# Side-chain edits in a minibinder against bacterial dihydrofolate reductase

The site on bacterial dihydrofolate reductase posed a problem of mixed chemistry. Its helices and loops placed leucine, alanine and tyrosine side chains among acidic and basic groups, so a binder had to cover nonpolar surface while leaving nearby charges either paired or open to water.

The target sequence was: MIVSAIVAAASNHVIGDGAGLPWHLSTDMKYFKRVTLDHHVIMGRKTFDSIDRPLPKRTNIVITRDLLYAGTGILVAHSVEEALTIAYDNDETEAFIVGGGEIYRESMAYCDKIYLTRVLAEPAGSVFFPELDPATWELSSSEAHPASEKDDHAFVIEVYTRKQ

The starting design, a 63-residue helical minibinder, was: MNSEFKHFLLKALRDFSKFLKDAGISSEDSALILDEFSEMQRPAFEIFVEIMNKRRANREGNQ

A model of the two together, with the target as the first chain:
Amino acid sequence: MIVSAIVAAASNHVIGDGAGLPWHLSTDMKYFKRVTLDHHVIMGRKTFDSIDRPLPKRTNIVITRDLLYAGTGILVAHSVEEALTIAYDNDETEAFIVGGGEIYRESMAYCDKIYLTRVLAEPAGSVFFPELDPATWELSSSEAHPASEKDDHAFVIEVYTRKQ
Amino acid sequence: MNSEFKHFLLKALRDFSKFLKDAGISSEDSALILDEFSEMQRPAFEIFVEIMNKRRANREGNQ
């Protein structure tokens, strides 16, 4: 099973300000959906609380330490390891870590691939995605996208693979 | 090696979860046990990844 993180980060590494995303990128949202469709998506409870409902046509796994937590249309795990084991036991080919900052940090060692949307902006923010060490991570693909009516900023869709 | 060890750890957690269920351990008690087991796995895997990164860096530095 491939373990992947998928994230959008600004040039200054900002991924959020604690209140939400500092941009609107419709083209990147379509890319996110296309890449994750029909897969397990793994997120922390704060990230799940920030969306209106479970992501459709994906198996949503929500990580929380609350042993009594339950929700309609989701699976509950109590650790990253449990979430990955649920996906593994369901014959998943590629599981996606979709945030937030704590879940990215706790899962990074397990990741084989990183789907990084690099947003060409420097917004203020307090939540960061770590800089990827080139001794560990290799850029496998890069695709530039311009700003438009639907995308607040230009961005580059990058895919990194862990060096063997 | 990282992928093989990750596979081993995920399989171990699944097999232990199945053992607890087959032994009639409640879902609540199983969650407590598996949370402790998972907390032990992550540091071990992180150490393994660090060791493998150092081994790769040493080979590259000796070239």

All structures and binding outcomes reported here were computed, and none was measured. Each candidate was made by editing the running best, initially the starting design, and was then compared with it. Edits always refer to binder residues.

## 1. Phe45Met

With Phe45Met, in the second helix, the modelled interface improved greatly. Methionine lay against target Ala109 and Tyr110, as phenylalanine had, and binder Val49 gained contact with Ala109. The slimmer, flexible side chain may have let the helix settle more closely. This candidate became the running best.

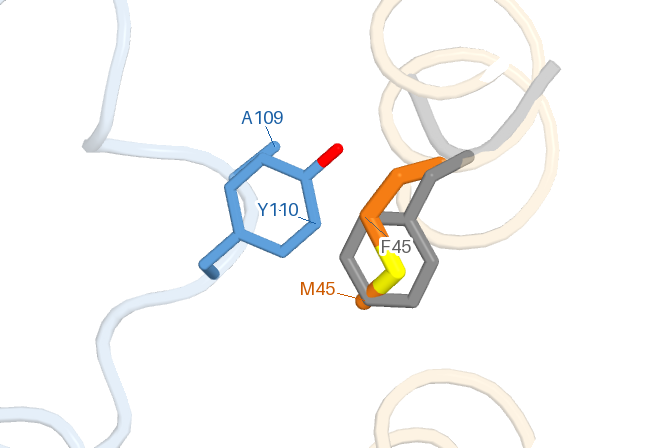
Phe45Met is shown with the old side chain in gray, the new one in orange, and target Ala109 and Tyr110 in blue. Here and below, any dashes link polar atoms that lie close in one sampled model; only those that persist from model to model count as bonds in the text.

## 2. Arg42Leu

The second-helix edit Arg42Leu gave a candidate predicted to bind far more weakly. Arginine had formed salt bridges with target Glu81 and Glu106 and a hydrogen bond to the Glu106 backbone. The variant could not be placed reliably, probably because leucine offered this acidic patch neither charge nor hydrogen bonding.

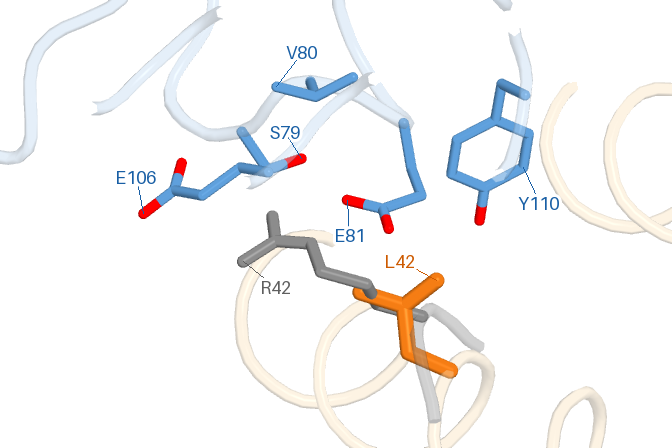
Arg42Leu is shown with target Ser79, Val80, Glu81, Glu106 and Tyr110.

## 3. Arg42Lys and Glu46Trp

When Arg42Lys was combined with Glu46Trp, the modelled interface deteriorated sharply. Binder Glu46 had only grazed target Ala109, and the variant had no dependable binding geometry. Lysine kept the charge but may have failed to span the target glutamates as arginine's broad guanidinium group did. The bulky tryptophan could also have been responsible.

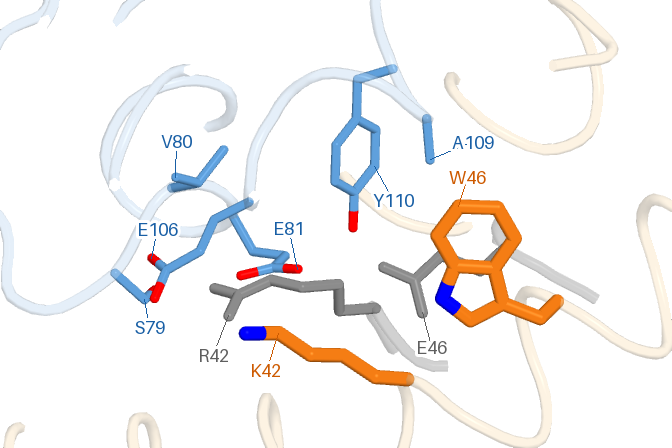
Arg42Lys and Glu46Trp are shown with target Glu81, Glu106, Ala109 and Tyr110.

## 4. Leu10Phe

Leu10Phe, in the first helix, left predicted binding about the same. Leucine had rested on target Leu84 and Tyr88, and phenylalanine also reached target Met1, Thr85 and Tyr110. Binder His7 moved its hydrogen bond from target Tyr88 to the target Met1 backbone. The wider contact brought no clear benefit, and leucine was retained.

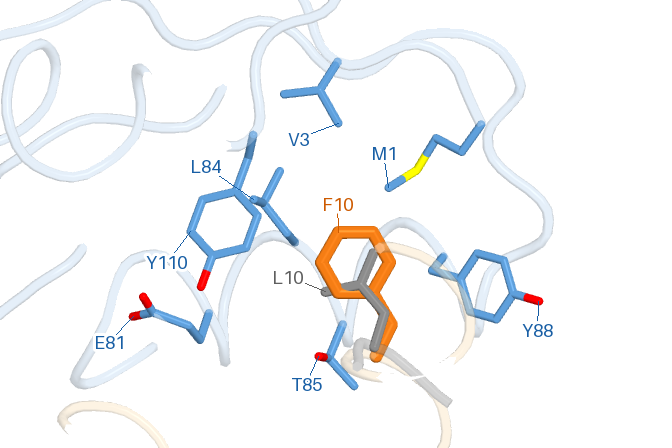
Leu10Phe is shown among target Met1, Leu84, Thr85, Tyr88 and Tyr110.

## 5. Ala31Leu and Arg42Lys

A candidate carrying Ala31Leu and Arg42Lys was predicted to bind much more weakly. Binder Ala31, in the second helix, had lightly touched target Leu67 and His78, and the new contacts were too uncertain to interpret. Both candidates containing Arg42Lys had now fared badly, which suggested a need for arginine, although lysine was never tested alone.

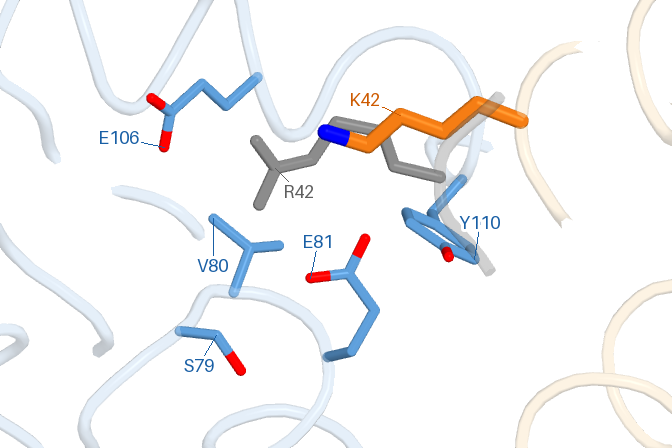
Arg42Lys is shown near target Ser79, Glu81 and Glu106.

## 6. Leu10Arg and Ala31Gly

Together, Leu10Arg and Ala31Gly caused the modelled interface to deteriorate severely. No convincing bound arrangement emerged. Arginine would have brought a charge to the nonpolar surface of target Leu84 and Tyr88, which had accepted leucine and phenylalanine, while glycine could have loosened the binder's second helix. The two effects could not be separated.

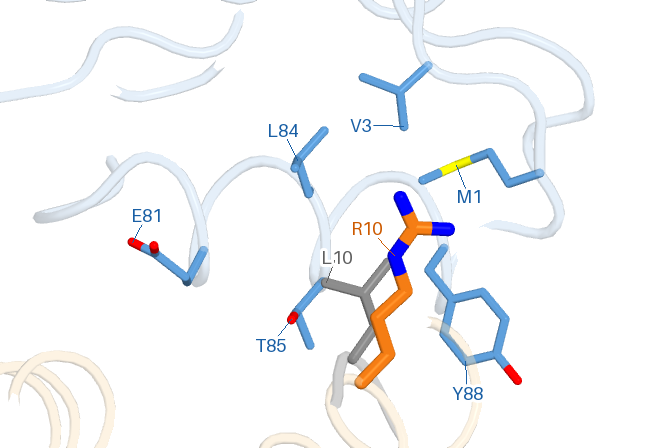
Leu10Arg is shown laid onto the earlier design's pose, with target Leu84, Thr85 and Tyr88.

## 7. Arg14Asn and Asn53Thr

With Arg14Asn and Asn53Thr, the binder was predicted to bind more weakly. In its first helix, Arg14 had formed a salt bridge with target Asp89, which asparagine replaced with a hydrogen bond. Position 53 remained barely in reach of target Thr136. The lost ion pair was a plausible cause, although binder Lys18 formed its own bridge to Asp89 and neither edit was isolated.

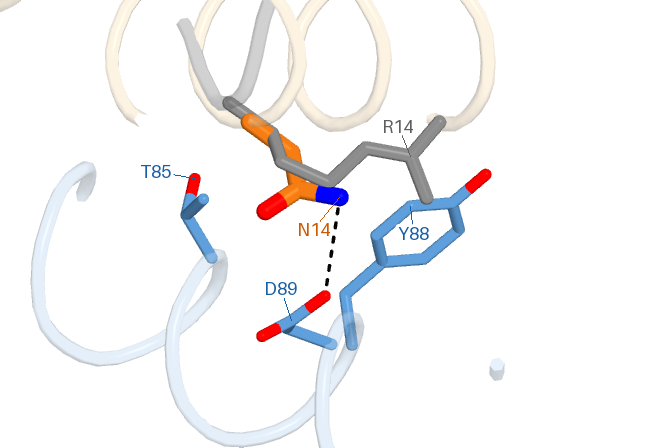
Arg14Asn is shown beside target Thr85, Tyr88 and Asp89.

## 8. Met45Leu

The edit Met45Leu made the modelled interface deteriorate markedly. Leucine still met target Ala109 and Tyr110, but binder Leu10, Leu13 and Ser38 lost their respective contacts with target Tyr88, Thr85 and Ser79. Branched leucine, like the original phenylalanine, may have fitted less easily than unbranched methionine and shifted the binder.

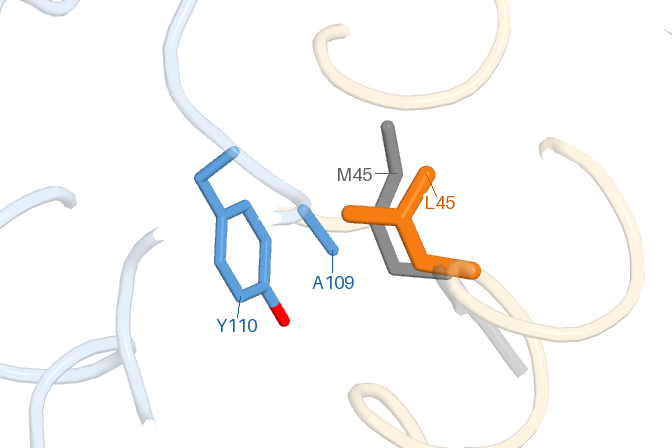
Met45Leu is shown against target Ala109 and Tyr110.

## 9. Val49Tyr

After Val49Tyr, a turn further along the second helix, predicted binding was far weaker. Tyrosine kept valine's contact with target Ala109 and reached target Arg162. However, binder Arg42 lost its salt bridge to target Glu106, and binder Leu10 came away from target Tyr88. Accommodating the large ring appeared to disturb other parts of the interface.

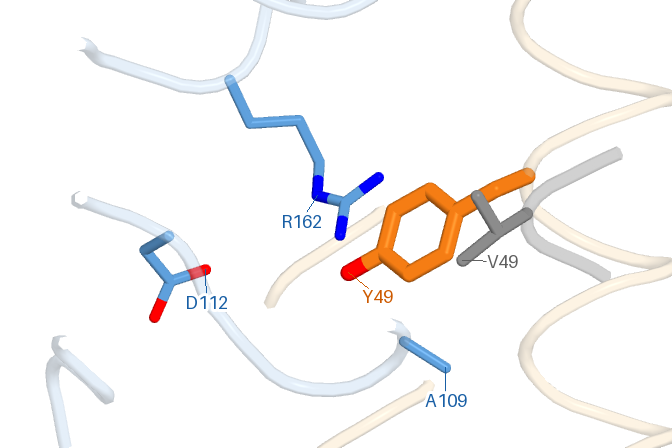
Val49Tyr is shown with target Ala109, Asp112 and Arg162.

## 10. Leu13Phe

Leu13Phe, in the first helix, gave a candidate predicted to bind more tightly. Phenylalanine preserved leucine's contacts with target Glu81 and Thr85 and added Glu82, perhaps covering more of the nonpolar portions of these side chains. Binder Arg42 gave up its hydrogen bond to the target Glu106 backbone. The edit joined Phe45Met in the running best.

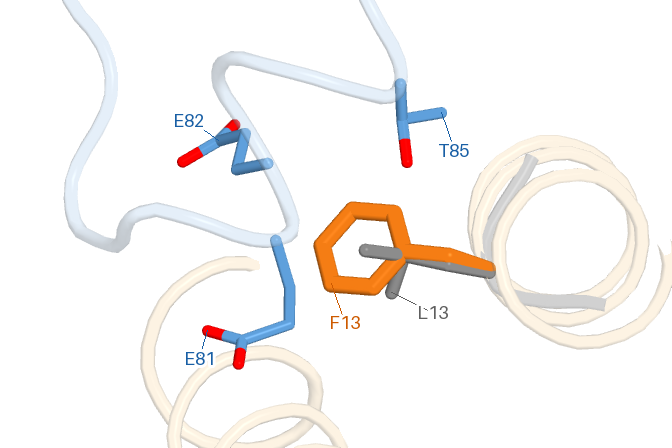
Leu13Phe is shown beside target Glu81, Glu82 and Thr85.

## 11. Met45Arg

On introduction of Met45Arg, the modelled interface deteriorated drastically. Methionine had covered target Ala109 and Tyr110, whereas the arginine variant found no reliable placement. Arginine is also long and flexible, so its charged, bulky tip was the likely mismatch with this largely nonpolar patch.

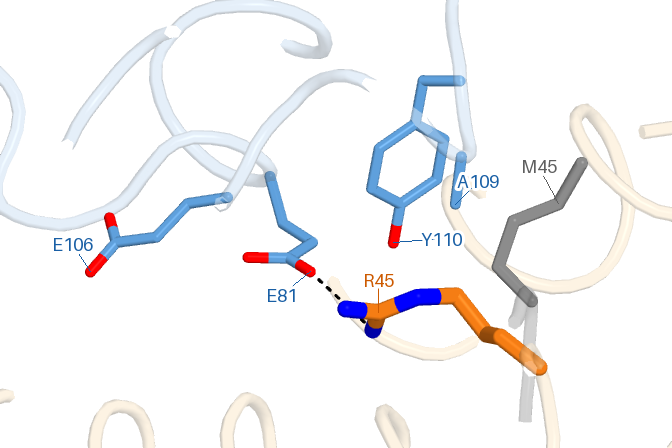
Met45Arg is shown with target Glu81, Glu106, Ala109 and Tyr110.

## 12. Lys6Ala and Asp35Asn

Pairing Lys6Ala with Asp35Asn weakened predicted binding. Binder Lys6, in the first helix, had formed a salt bridge with target Asp112, hydrogen-bonded to the backbone of target Met1 and Tyr110, and lain against target Val3 and Tyr110. Alanine kept only the packing against Tyr110, while position 35 lost a marginal contact with target His78. Removing lysine seemed the likelier cause, though the edits were not separated.

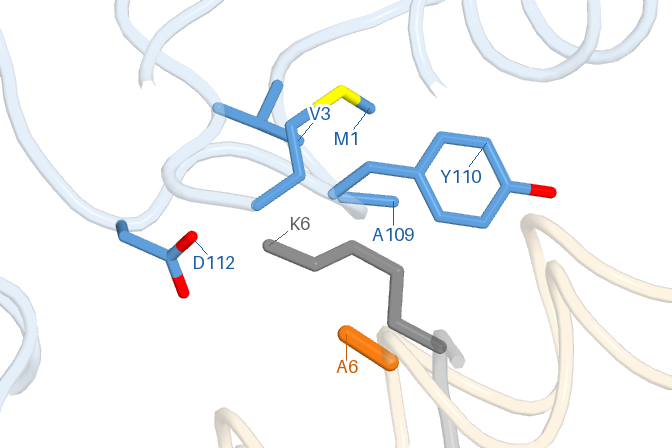
Lys6Ala is shown among target Met1, Val3, Tyr110 and Asp112.

## 13. Lys6Arg

With Lys6Arg, the modelled interface deteriorated. Arginine reproduced lysine's contacts, including the salt bridge to target Asp112, so the local interactions did not explain the result. Elsewhere, binder Phe13 lost its packing against target Glu81, as did binder Glu46 against target Ala109, possibly reflecting a small shift around the larger side chain.

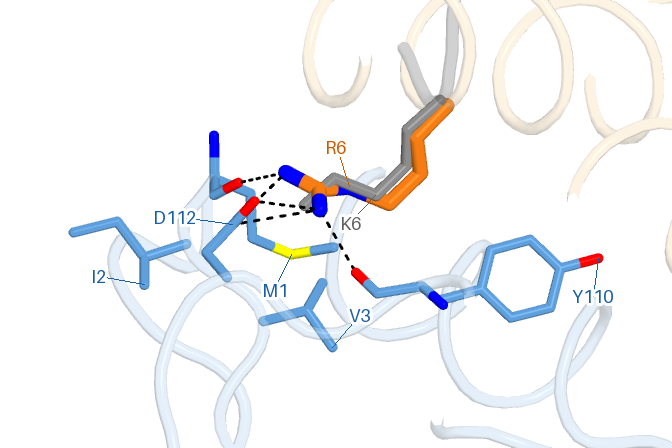
Lys6Arg is shown with target Met1, Ile2, Val3, Tyr110 and Asp112.

## 14. Lys11Arg and Asp35Leu

The candidate with Lys11Arg and Asp35Leu was predicted to bind more tightly. In the first helix, arginine kept lysine's packing against target Tyr88 and added a hydrogen bond to it. In the second, aspartate had only brushed target His78, whereas leucine lay against target Arg65, presumably along its hydrocarbon stem. Either edit or both could have contributed, and both entered the running best.

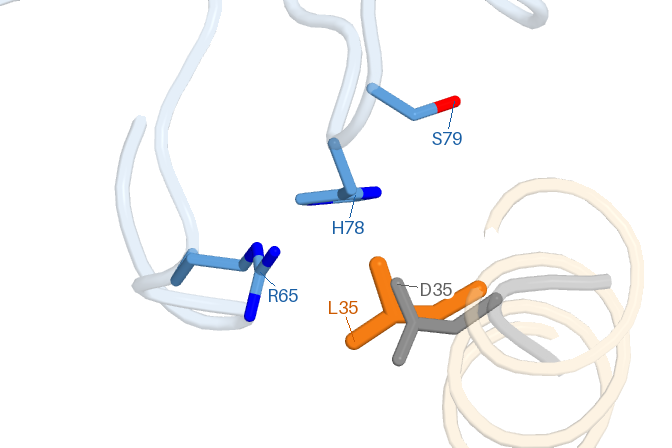
Asp35Leu is shown near target Arg65, His78 and Ser79.

## 15. Leu9Val

The first-helix edit Leu9Val led to weaker predicted binding. Both side chains scarcely reached target Tyr110, so the contacts offered no explanation. Valine's lower preference for helices may have played a part.

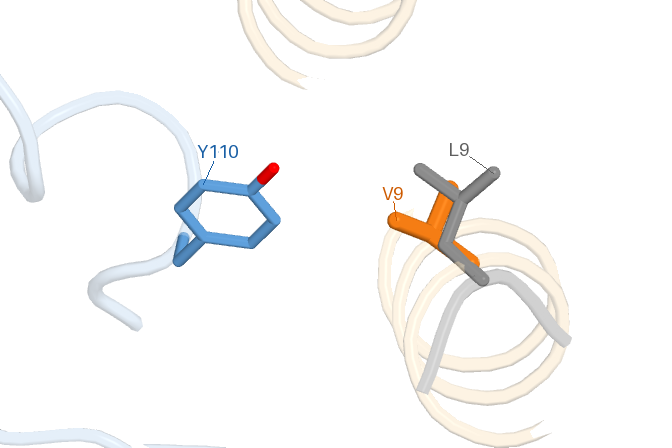
Leu9Val is shown beside target Tyr110.

## 16. Asn2Leu

After Asn2Leu, at the start of the first helix, the modelled interface was neither clearly better nor worse. Leucine, like asparagine, made only glancing contact with target Arg162. Binder Phe13 picked up contact with target Glu81, while binder Arg14 lost its salt bridge to target Asp89. The edit was not kept.

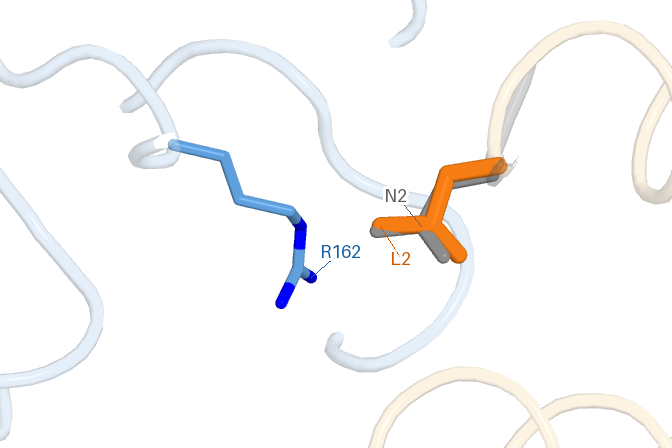
Asn2Leu is shown with target Arg162.

## 17. Glu28Asn

Glu28Asn, in the second helix, left predicted binding essentially unchanged. Both residues sat at the fringe of target Leu67 and Leu68, suggesting that the negative charge mattered little there. The running best stayed as it was.

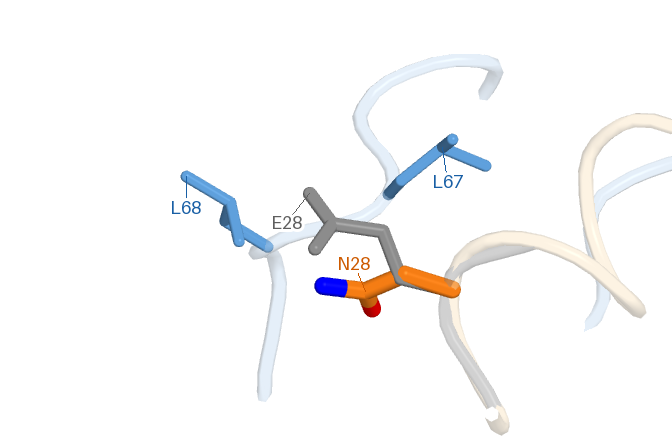
Glu28Asn is shown near target Leu67 and Leu68.

## The overall best and the target's preferences

Candidate 14 ranked highest, combining Lys11Arg, Leu13Phe, Asp35Leu and Phe45Met. It was predicted to bind far more tightly than the starting design, and its interface was modelled with confidence.

Its sequence was: MNSEFKHFLLRAFRDFSKFLKDAGISSEDSALILLEFSEMQRPAMEIFVEIMNKRRANREGNQ

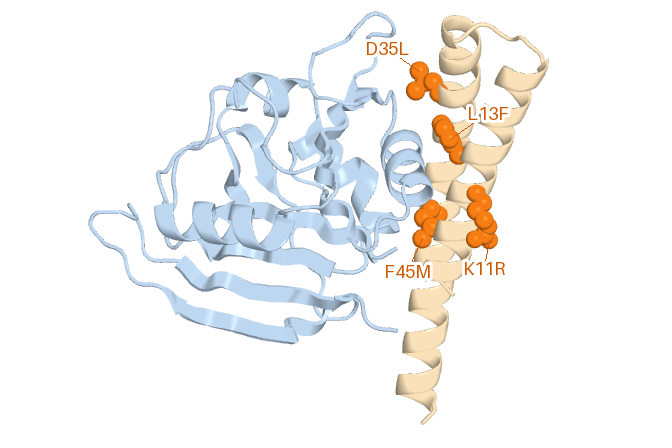
The final complex is shown with the target in pale blue, the binder in pale orange, and side chains that differ from the start as orange spheres.

On the binder's second helix, the predictions favored arginine at position 42, bridging target Glu81 and Glu106, and a flexible, unbranched methionine at position 45, over target Ala109 and Tyr110. A compact valine suited nearby position 49. Binder Ser38 and Glu39 paired with target Ser79 and Arg65, respectively, but were never varied.

On the first helix, the predictions favored lysine at position 6 beside target Asp112, leucine or phenylalanine at position 10 against target Leu84 and Tyr88, and phenylalanine at position 13 over target Glu82 and Thr85. Support for binder Arg11 at target Tyr88, binder Arg14 at target Asp89 and second-helix Leu35 at target Arg65 came only from paired edits.

The predictions argued against leucine at position 42, a branched, aromatic or positively charged side chain at 45, a bulky ring at 49, arginine at 6 and valine at 9. Less directly, they disfavored lysine at 42, arginine at 10 and alanine at 6. Overall, they favored positive charges facing the target's acidic groups and closely fitted hydrophobic side chains on its nonpolar patches, with shape mattering even when charge or hydrophobicity was conserved.